Refining a nanobody against a Nitrosomonas CheW-like protein

The target is a CheW-like domain-containing protein from Nitrosomonas: MYAGWGYSLVLTAQSGQNIQKTSSTIPVLGITVNEERWLIPMRDIKEILLVPSITPVFLTQPWFLGVVNIRGIIYGVSDLNAYLNKEPVNINVKTRIFLLASYLGTGYALLAENMLGIRDLTEFTLQSDSKDQQPVVAAQYQDRQNRYWRMLNLPALMQLDSFLDVSR

The starting binder is a nanobody: QVQLQESGGGLVQAGGSLRLSCAASGRINSNYIFAWFRQTPGKEREFVAAIGLRGGSTLYADSVKGRLTISRGNAKNTVSLQMNVLKPDDTAVYYCAAEDAHGAGDFDYWGQGTQVTVSS

The predicted pose of the binder on its target:
Amino acid sequence: MYAGWGYSLVLTAQSGQNIQKTSSTIPVLGITVNEERWLIPMRDIKEILLVPSITPVFLTQPWFLGVVNIRGIIYGVSDLNAYLNKEPVNINVKTRIFLLASYLGTGYALLAENMLGIRDLTEFTLQSDSKDQQPVVAAQYQDRQNRYWRMLNLPALMQLDSFLDVSR
Amino acid sequence: QVQLQESGGGLVQAGGSLRLSCAASGRINSNYIFAWFRQTPGKEREFVAAIGLRGGSTLYADSVKGRLTISRGNAKNTVSLQMNVLKPDDTAVYYCAAEDAHGAGDFDYWGQGTQVTVSS
Repeated sequence: MYAGWGYSLVLTAQSGQNIQKTSSTIPVLGITVNEERWLIPMRDIKEILLVPSITPVFLTQPWFLGVVNIRGIIYGVSDLNAYLNKEPVNINVKTRIFLLASYLGTGYALLAENMLGIRDLTEFTLQSDSKDQQPVVAAQYQDRQNRYWRMLNLPALMQLDSFLDVSR
Repeated sequence: QVQLQESGGGLVQAGGSLRLSCAASGRINSNYIFAWFRQTPGKEREFVAAIGLRGGSTLYADSVKGRLTISRGNAKNTVSLQMNVLKPDDTAVYYCAAEDAHGAGDFDYWGQGTQVTVSS
């Protein structure tokens, strides 16, 4: 009896709530990199996991921690702090790995020390006068407490030979 | 919305073994991380071990590495802490904690704790 007829459709059309819903939220993950605040678009993240045991790989860059097997897929794990020439992450129970979304490439993961939780980018203000020109920074934002955040540009990172080539 | 219940604590001689269990009920998904913490009177709660439900990854405090093993329990949403070669310094209240991996790492859910006493 309750299947499918348009009572909820009538309420949606009259209230304008469809318009509010289609305004969208943009989920982003907050993390720290050497105590600085960064944002990662959630669409760039496949999974967030407790750091597993990492198998080191000989003759690789110091920031490349090694490999892990997640449900049959081998992921290379890189320390984002160390890659950016910052202090390496100290792994603890709060540390996570982020498996990168498949469209960015299969088998890539990043380590970040501190999680700041999922946030809504619509609550941030884009900073049009940003002077940060690093290719891995897509944009700079300010939150409602006037704190500065950098948006990580994972597509750009995944084009850098300095990141993709973990040898030596 | 998640409730945690520890069991398996008790009195054991130094060098002995004990198995703790933590059963979770409520709204649990595969993104959850379970952890054991312990606390002695007058000290801050310290991390012991953690396991992620997705992928089964584990993490241990250096002080317990090689002696304690965290694993999935036999029952759904249950984790176990196998404790071997116990020392008097392992005497503490052991707490099970859980959180969604997407959170800020503060572990939102805690059990009531179970006492482990290791006599010399």

The site centers on the target strand from K46 to L50, flanked by loop residues R71 and N92 to K94 and by R96 and I118 on other strands. The binder meets it with all three CDRs and framework residue F47. Numbering runs sequentially along each chain, without an antibody scheme. All structures here are predictions, and every binding verdict is computed from them rather than measured. Each mutant is built on, and compared with, the best design so far, called the working design.

1. The first mutant combines I33->L in CDR1 with H102->A in CDR3. I33 rests against target L50 and R96, and H102 against target I48 and I118. The predicted consequence is stronger binding, so this becomes the working design. L33 keeps the same partners, while A102 touches I118 and forms a backbone-to-backbone hydrogen bond with target G117. Binder G55 gains a backbone hydrogen bond to target R71, although binder R54, L59 and F107 each lose a packing contact. The new hydrogen bonds may outweigh those losses, but neither replacement can be credited alone.

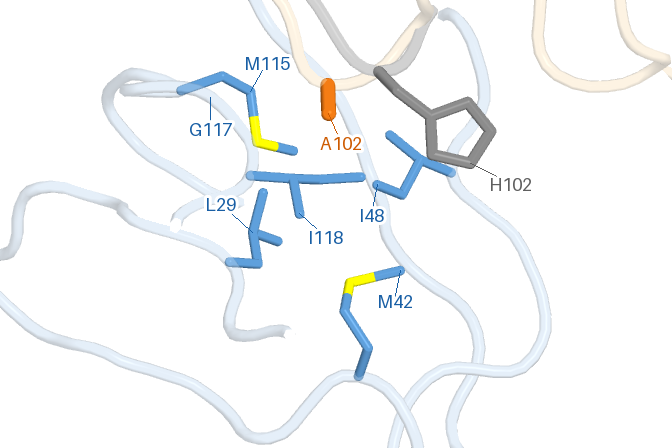
H102->A near target I48, G117 and I118, with the old side chain gray, the new one orange and target residues blue. In every panel, a dashed line is a polar contact in that particular model; the description keeps to bonds found in a majority of the models.

2. G55->V in CDR2 comes with A102->Y, altering the residues that hydrogen-bond to target R71 and G117, respectively. With this pair, the binder is predicted to hold the target more tightly, and both are kept. V55 packs against target L49 and R71. Y102 spreads over target M42, E47, I48 and I118 and hydrogen-bonds to the I48 backbone, while binder L59 and F107 recover their lost contacts. The larger side chains probably cover greasy surface that glycine and alanine leave open.

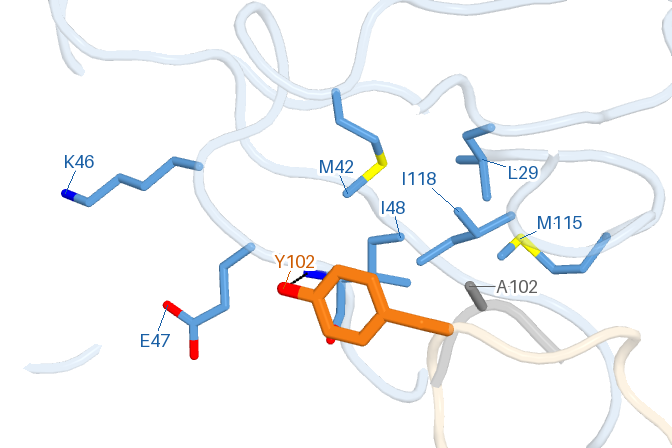
A102->Y among target M42, E47, I48 and I118.

3. T58->Y changes a CDR2 residue that only grazes target L50 and V51, and Y102->W changes the ring bonded to the target's I48 backbone. The thing to know about this pair is that it weakens the modelled interaction, so the working design stands. Y58 merely brushes V51. W102 lies on target M42, I45, I48 and I118 but lacks the hydrogen bond, a plausible cost that its broad ring may partly offset.

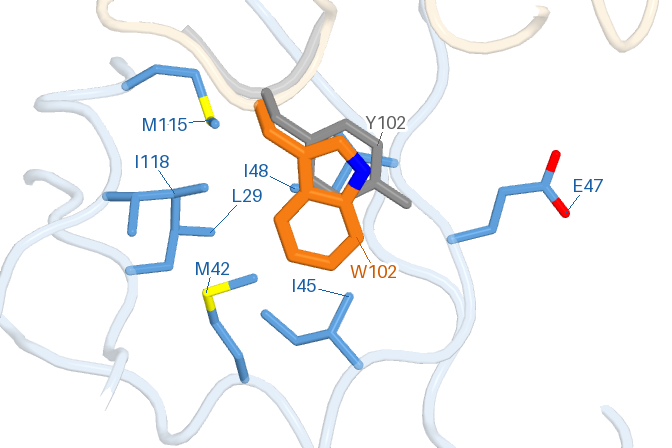
Y102->W beside target M42, I45, I48 and I118.

4. Y102->L alone puts a branched aliphatic side chain where the ring touches target M42, E47, I48 and I118. The expected effect on affinity is strongly detrimental, and tyrosine stays. Leucine reaches only I48 and I118 and makes no hydrogen bond, and binder L33 slips off target R96. Hydrophobic character by itself seems insufficient at 102.

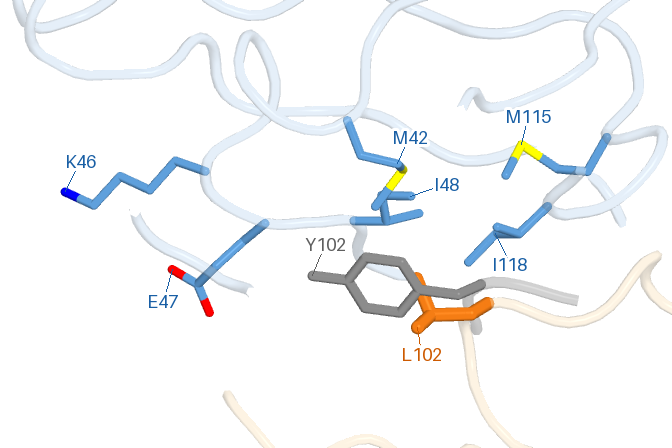
Y102->L near target M42, I48 and I118.

5. Y102->D brings a charge to the same patch, and A104->G trims a CDR3 residue that skims target M115, L116 and G117. The computed consequence is much weaker binding, and both are dropped. D102 packs only against target I118, and binder S57 loses its hydrogen bond to the target's L50 backbone. A short carboxylate probably suits this greasy patch poorly, especially near target E47, though the glycine may also contribute.

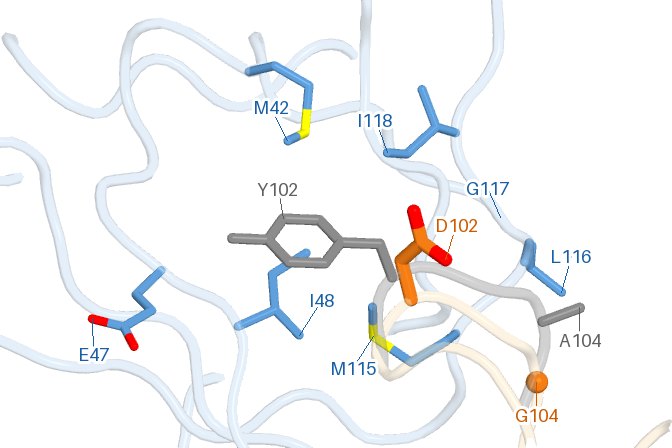
Y102->D and A104->G, with target M42, E47, I48 and M115 to I118.

6. A101->Q accompanies Y102->N. A101 hydrogen-bonds through its backbone to target R96, next to the tyrosine that spans target M42 and I118. With these replacements, the binder is predicted to bind far less tightly, and neither is kept. The mutant has no reliable docked position, so its contacts cannot be read. Losing the ring is a likely factor, but the glutamine's share is unknown.

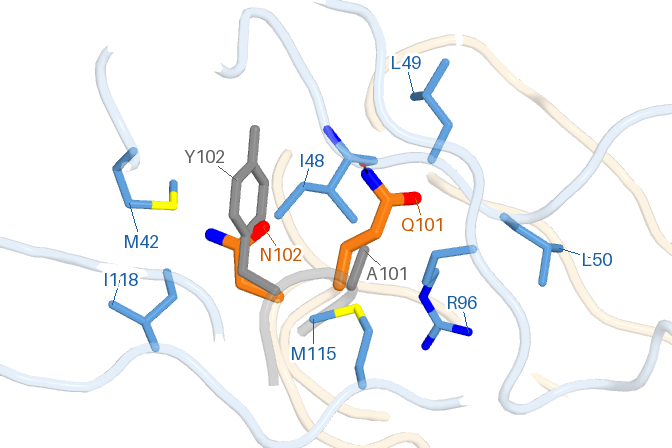
A101->Q and Y102->N, with target M42, I48, R96 and I118.

7. Y102->F removes just the hydroxyl from the side chain that hydrogen-bonds to the target's I48 backbone. The thing to know about this replacement is that it greatly weakens the predicted interaction, so tyrosine remains. F102 still packs against target M42, I48 and I118 and adds L29, but the hydrogen bond and the E47 contact are gone. This clean comparison suggests that the hydroxyl matters, perhaps by fastening the ring to the target strand.

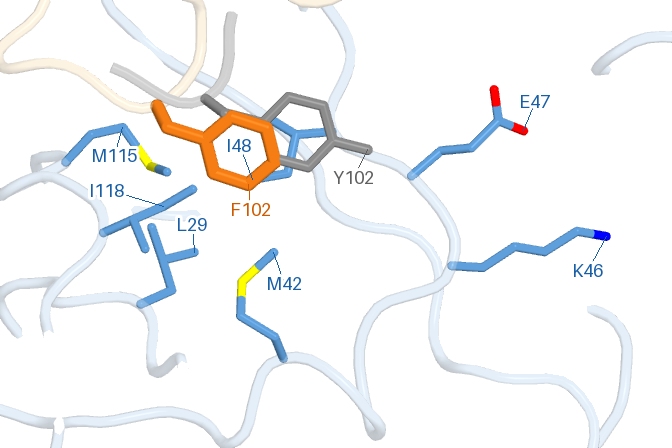
Y102->F among target L29, M42, I48 and I118.

8. V55->M lengthens the side chain lying on target L49 and R71, and A104->T enlarges the one skimming target M115 to G117. The expected effect on affinity is detrimental, and the pair is set aside. M55 touches target L49 and I70, and T104 meets target L116, but binder S57 and Y102 both lose their hydrogen bonds to the target backbone. The added bulk may nudge the loops out of alignment.

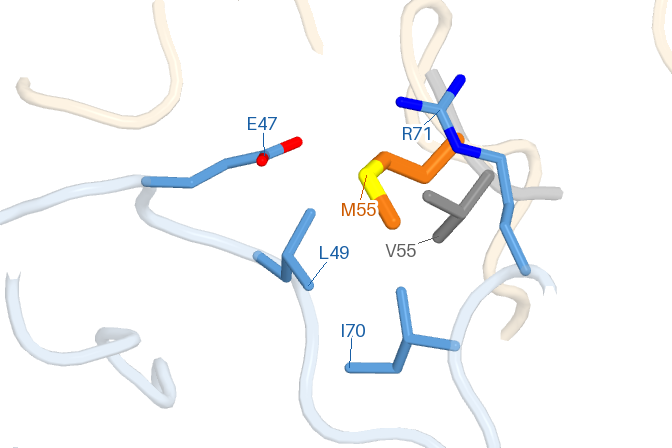
V55->M beside target L49, I70 and R71.

9. S57->G is paired with E99->Q. S57 hydrogen-bonds to the target's L50 backbone and touches target P52, while E99 in CDR3 forms a salt bridge with target R96. The predicted consequence is sharply weakened binding, leaving the working design unchanged. No dependable complex emerges. Glycine has no hydroxyl and glutamine no charge, so either could remove an anchor.

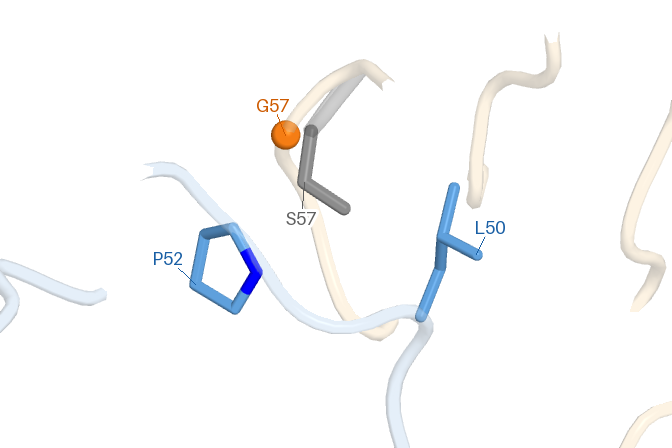
S57->G, overlaid on the working design's pose, with target L50 and P52.

10. V55->N alone places a polar amide where valine packs against target L49 and R71. With it, the modelled binder appears to hold the target less tightly, so valine stays. N55 only brushes target L49, I70 and R71, and binder S57 again loses its hydrogen bond. A compact nonpolar side chain probably seats CDR2 better.

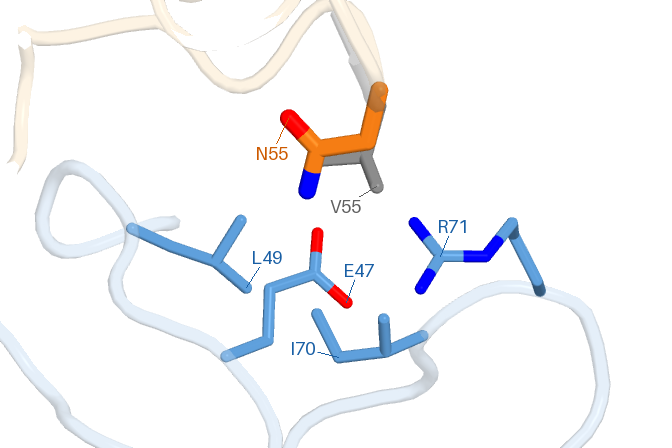
V55->N near target L49, I70 and R71.

11. G52->F adds a ring to a CDR2 position that hardly touches target L50, and Y102->V shortens the side chain covering target M42, I48 and I118. The thing to know about this pair is that it severely weakens the computed interaction, and it is discarded. The binder cannot be placed with confidence. Valine lacks tyrosine's reach and hydroxyl, which could be explanation enough, so little is learned about position 52.

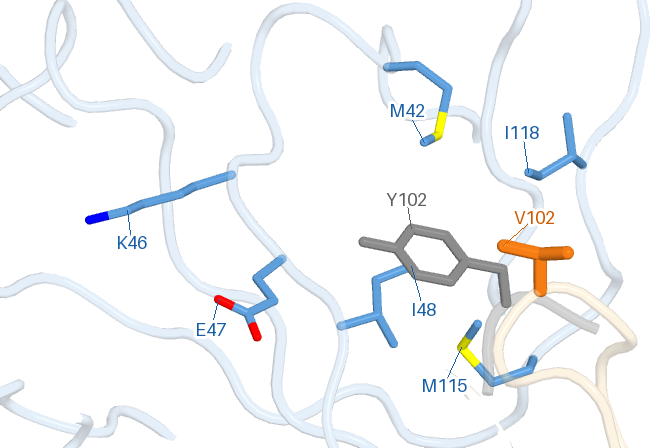
Y102->V, overlaid on the working design's pose, with target M42, I48 and I118.

12. V55->G takes away the side chain on target L49 and R71, while G105->S adds one to a CDR3 position that grazes target K94, R96 and M115. The expected effect on affinity is highly detrimental, and neither carries forward. The docking is too uncertain to interpret. Since the starting design docks with glycine at 55, the serine or the combination may be responsible.

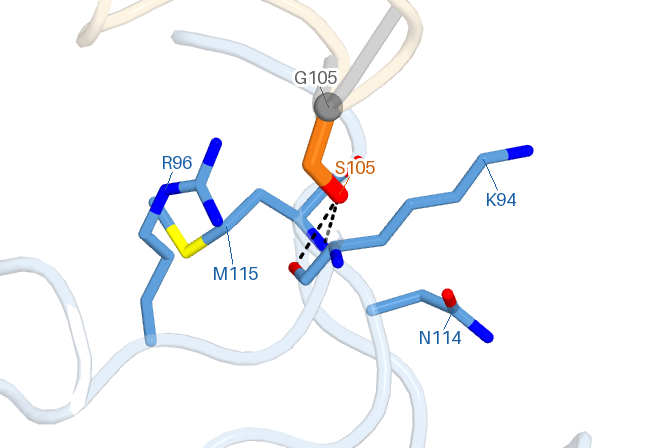
G105->S near target K94, R96 and M115.

13. I51->F alone enlarges a CDR2 residue that makes only glancing contact with target L50. The predicted consequence is strengthened binding, and this mutant becomes the working design. F51 itself still scarcely touches the target. Binder R54 gains packing on target L49, V55 shifts from target R71 to I70, and L33 loses its packing on target R96. The benefit is probably indirect, perhaps through the shape of CDR2.

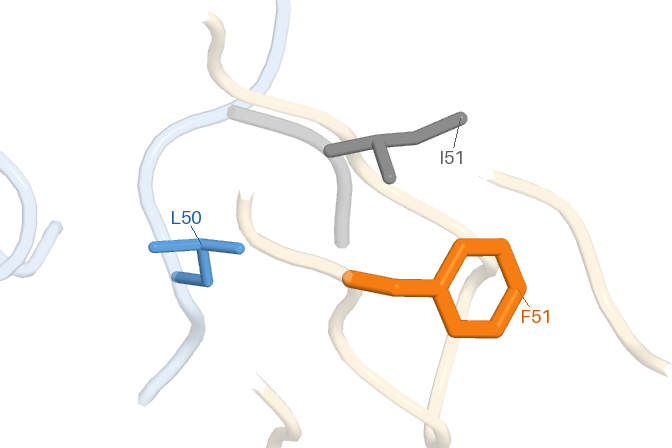
I51->F with target L50.

14. L33->I restores the starting residue where leucine now only grazes target L50 and R96. L59->I changes a CDR2 residue resting on target N92 and V93. With both, the binder is predicted to bind more tightly, and they join the working design. I33 packs against L50 and R96, while I59 gives up V93 and contacts target L50, V51 and N92. The two isoleucines seem to close around L50, though their separate contributions are unknown.

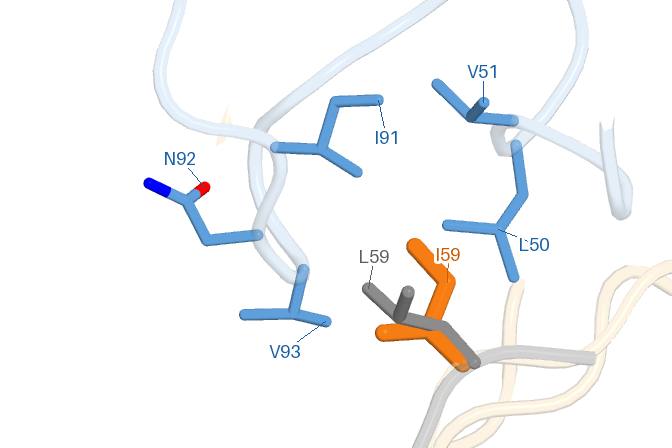
L59->I among target L50, V51, N92 and V93.

15. E99->L replaces the salt-bridge partner of target R96, and F107->Y adds a hydroxyl to the CDR3 ring on target V93. The thing to know about this mutant is that its predicted interaction is far weaker, so it is dropped. No trustworthy binding arrangement is found. As in mutant 9, the charge at 99 is gone, which points toward the salt bridge without isolating it.

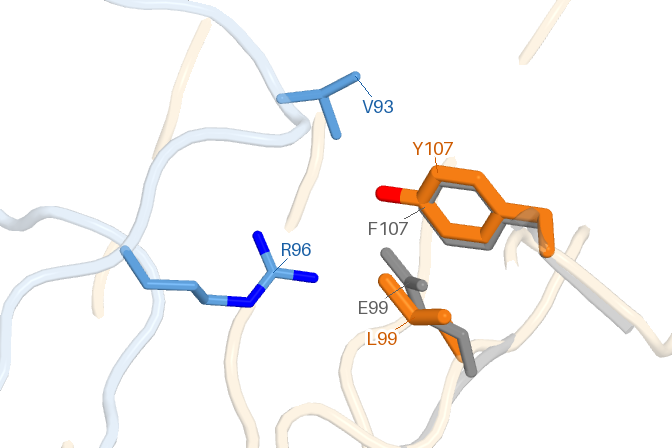
E99->L and F107->Y, overlaid on the working design's pose, with target V93 and R96.

16. G52->N and F107->W enlarge the glycine near target L50 and the ring on target V93. The expected effect on affinity is strongly detrimental, and the working design stands. Crowding at either position is conceivable, but without a credible complex there are no contacts to explain the result.

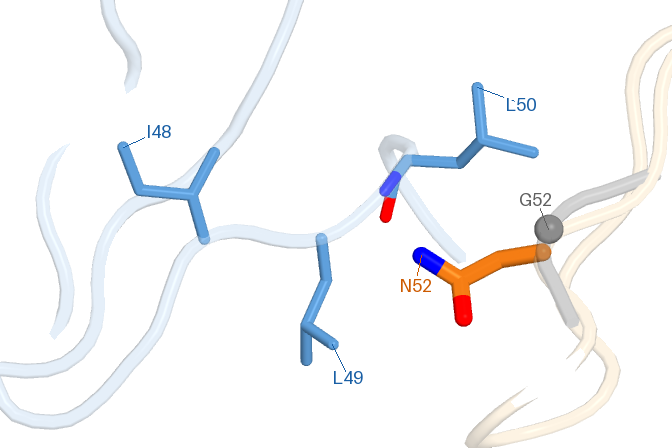
G52->N beside target I48, L49 and L50.

17. R54->H changes the CDR2 residue that forms a salt bridge with target E47 and packs against target L49. I59->V shortens the side chain on target L50, V51 and N92. The computed consequence is weakened binding, and neither is adopted. H54 keeps L49 and hydrogen-bonds to target E47 and R71, while V59 loses V51. Trading a charge pair for hydrogen bonds, reduced packing, or both may account for the decline.

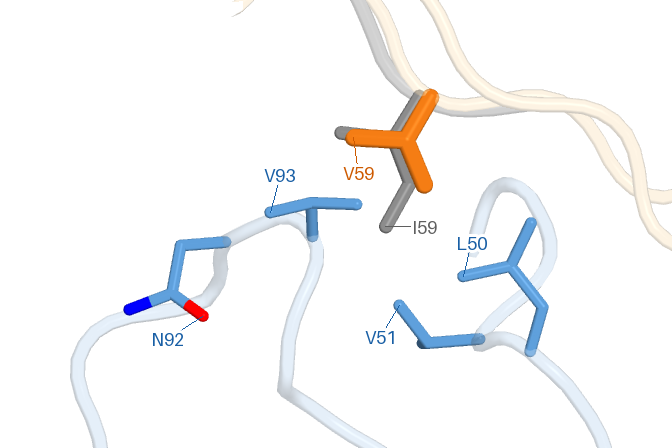
I59->V near target L50, V51 and N92.

18. F51->N and T58->A shrink two CDR2 residues that only brush target L50 and V51, respectively. With them, the binder is expected to bind much less tightly, and both are rejected. The prediction settles on no convincing complex. Such light contacts do not explain the loss, which may instead reflect poorer support for the loop.

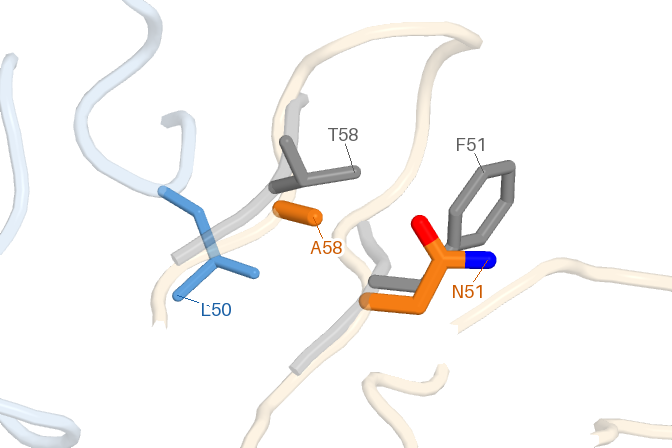
F51->N and T58->A with target L50.

The best design overall is mutant 14, which has a confidently modelled interface and is predicted to bind far better than the start. Its net replacements are I51->F, G55->V, L59->I and H102->Y: QVQLQESGGGLVQAGGSLRLSCAASGRINSNYIFAWFRQTPGKEREFVAAFGLRVGSTIYADSVKGRLTISRGNAKNTVSLQMNVLKPDDTAVYYCAAEDAYGAGDFDYWGQGTQVTVSS

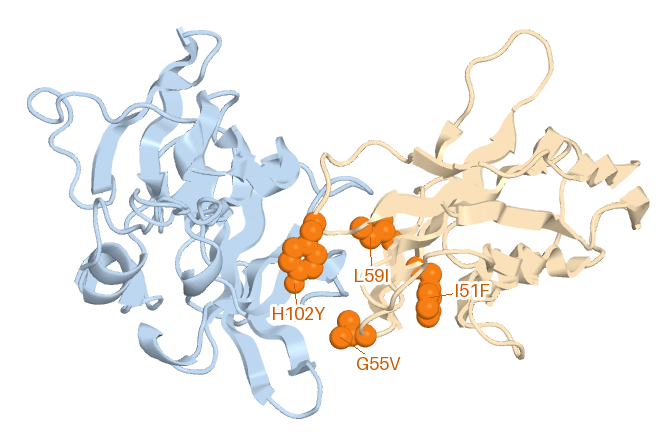
The whole final complex, with the target pale blue, the binder pale orange and side chains that differ from the start as orange spheres.

The predictions favor a binder that covers the target's exposed hydrophobic side chains while hydrogen-bonding to the backbone of its I48 to L50 strand. The clearest preference is for tyrosine at binder 102, packing on target M42, I48 and I118 and bonding to I48. Further along, binder S57 bonds to target L50, with I33 and I59 packed around that leucine. Compact, nonpolar binder V55 suits target L49 and I70, and binder F47 and F107 cover target V93. Phenylalanine is favored at binder 51, apparently indirectly.

The models also favor keeping the charge pairs, binder R54 with target E47 and binder E99 with target R96, although neither is tested alone. They disfavor leucine or phenylalanine at binder 102 and asparagine at 55. Other replacements of Y102, and side chains added at binder G52 or G105, also fare poorly in the predictions, but only in pairs, so those warnings are less certain.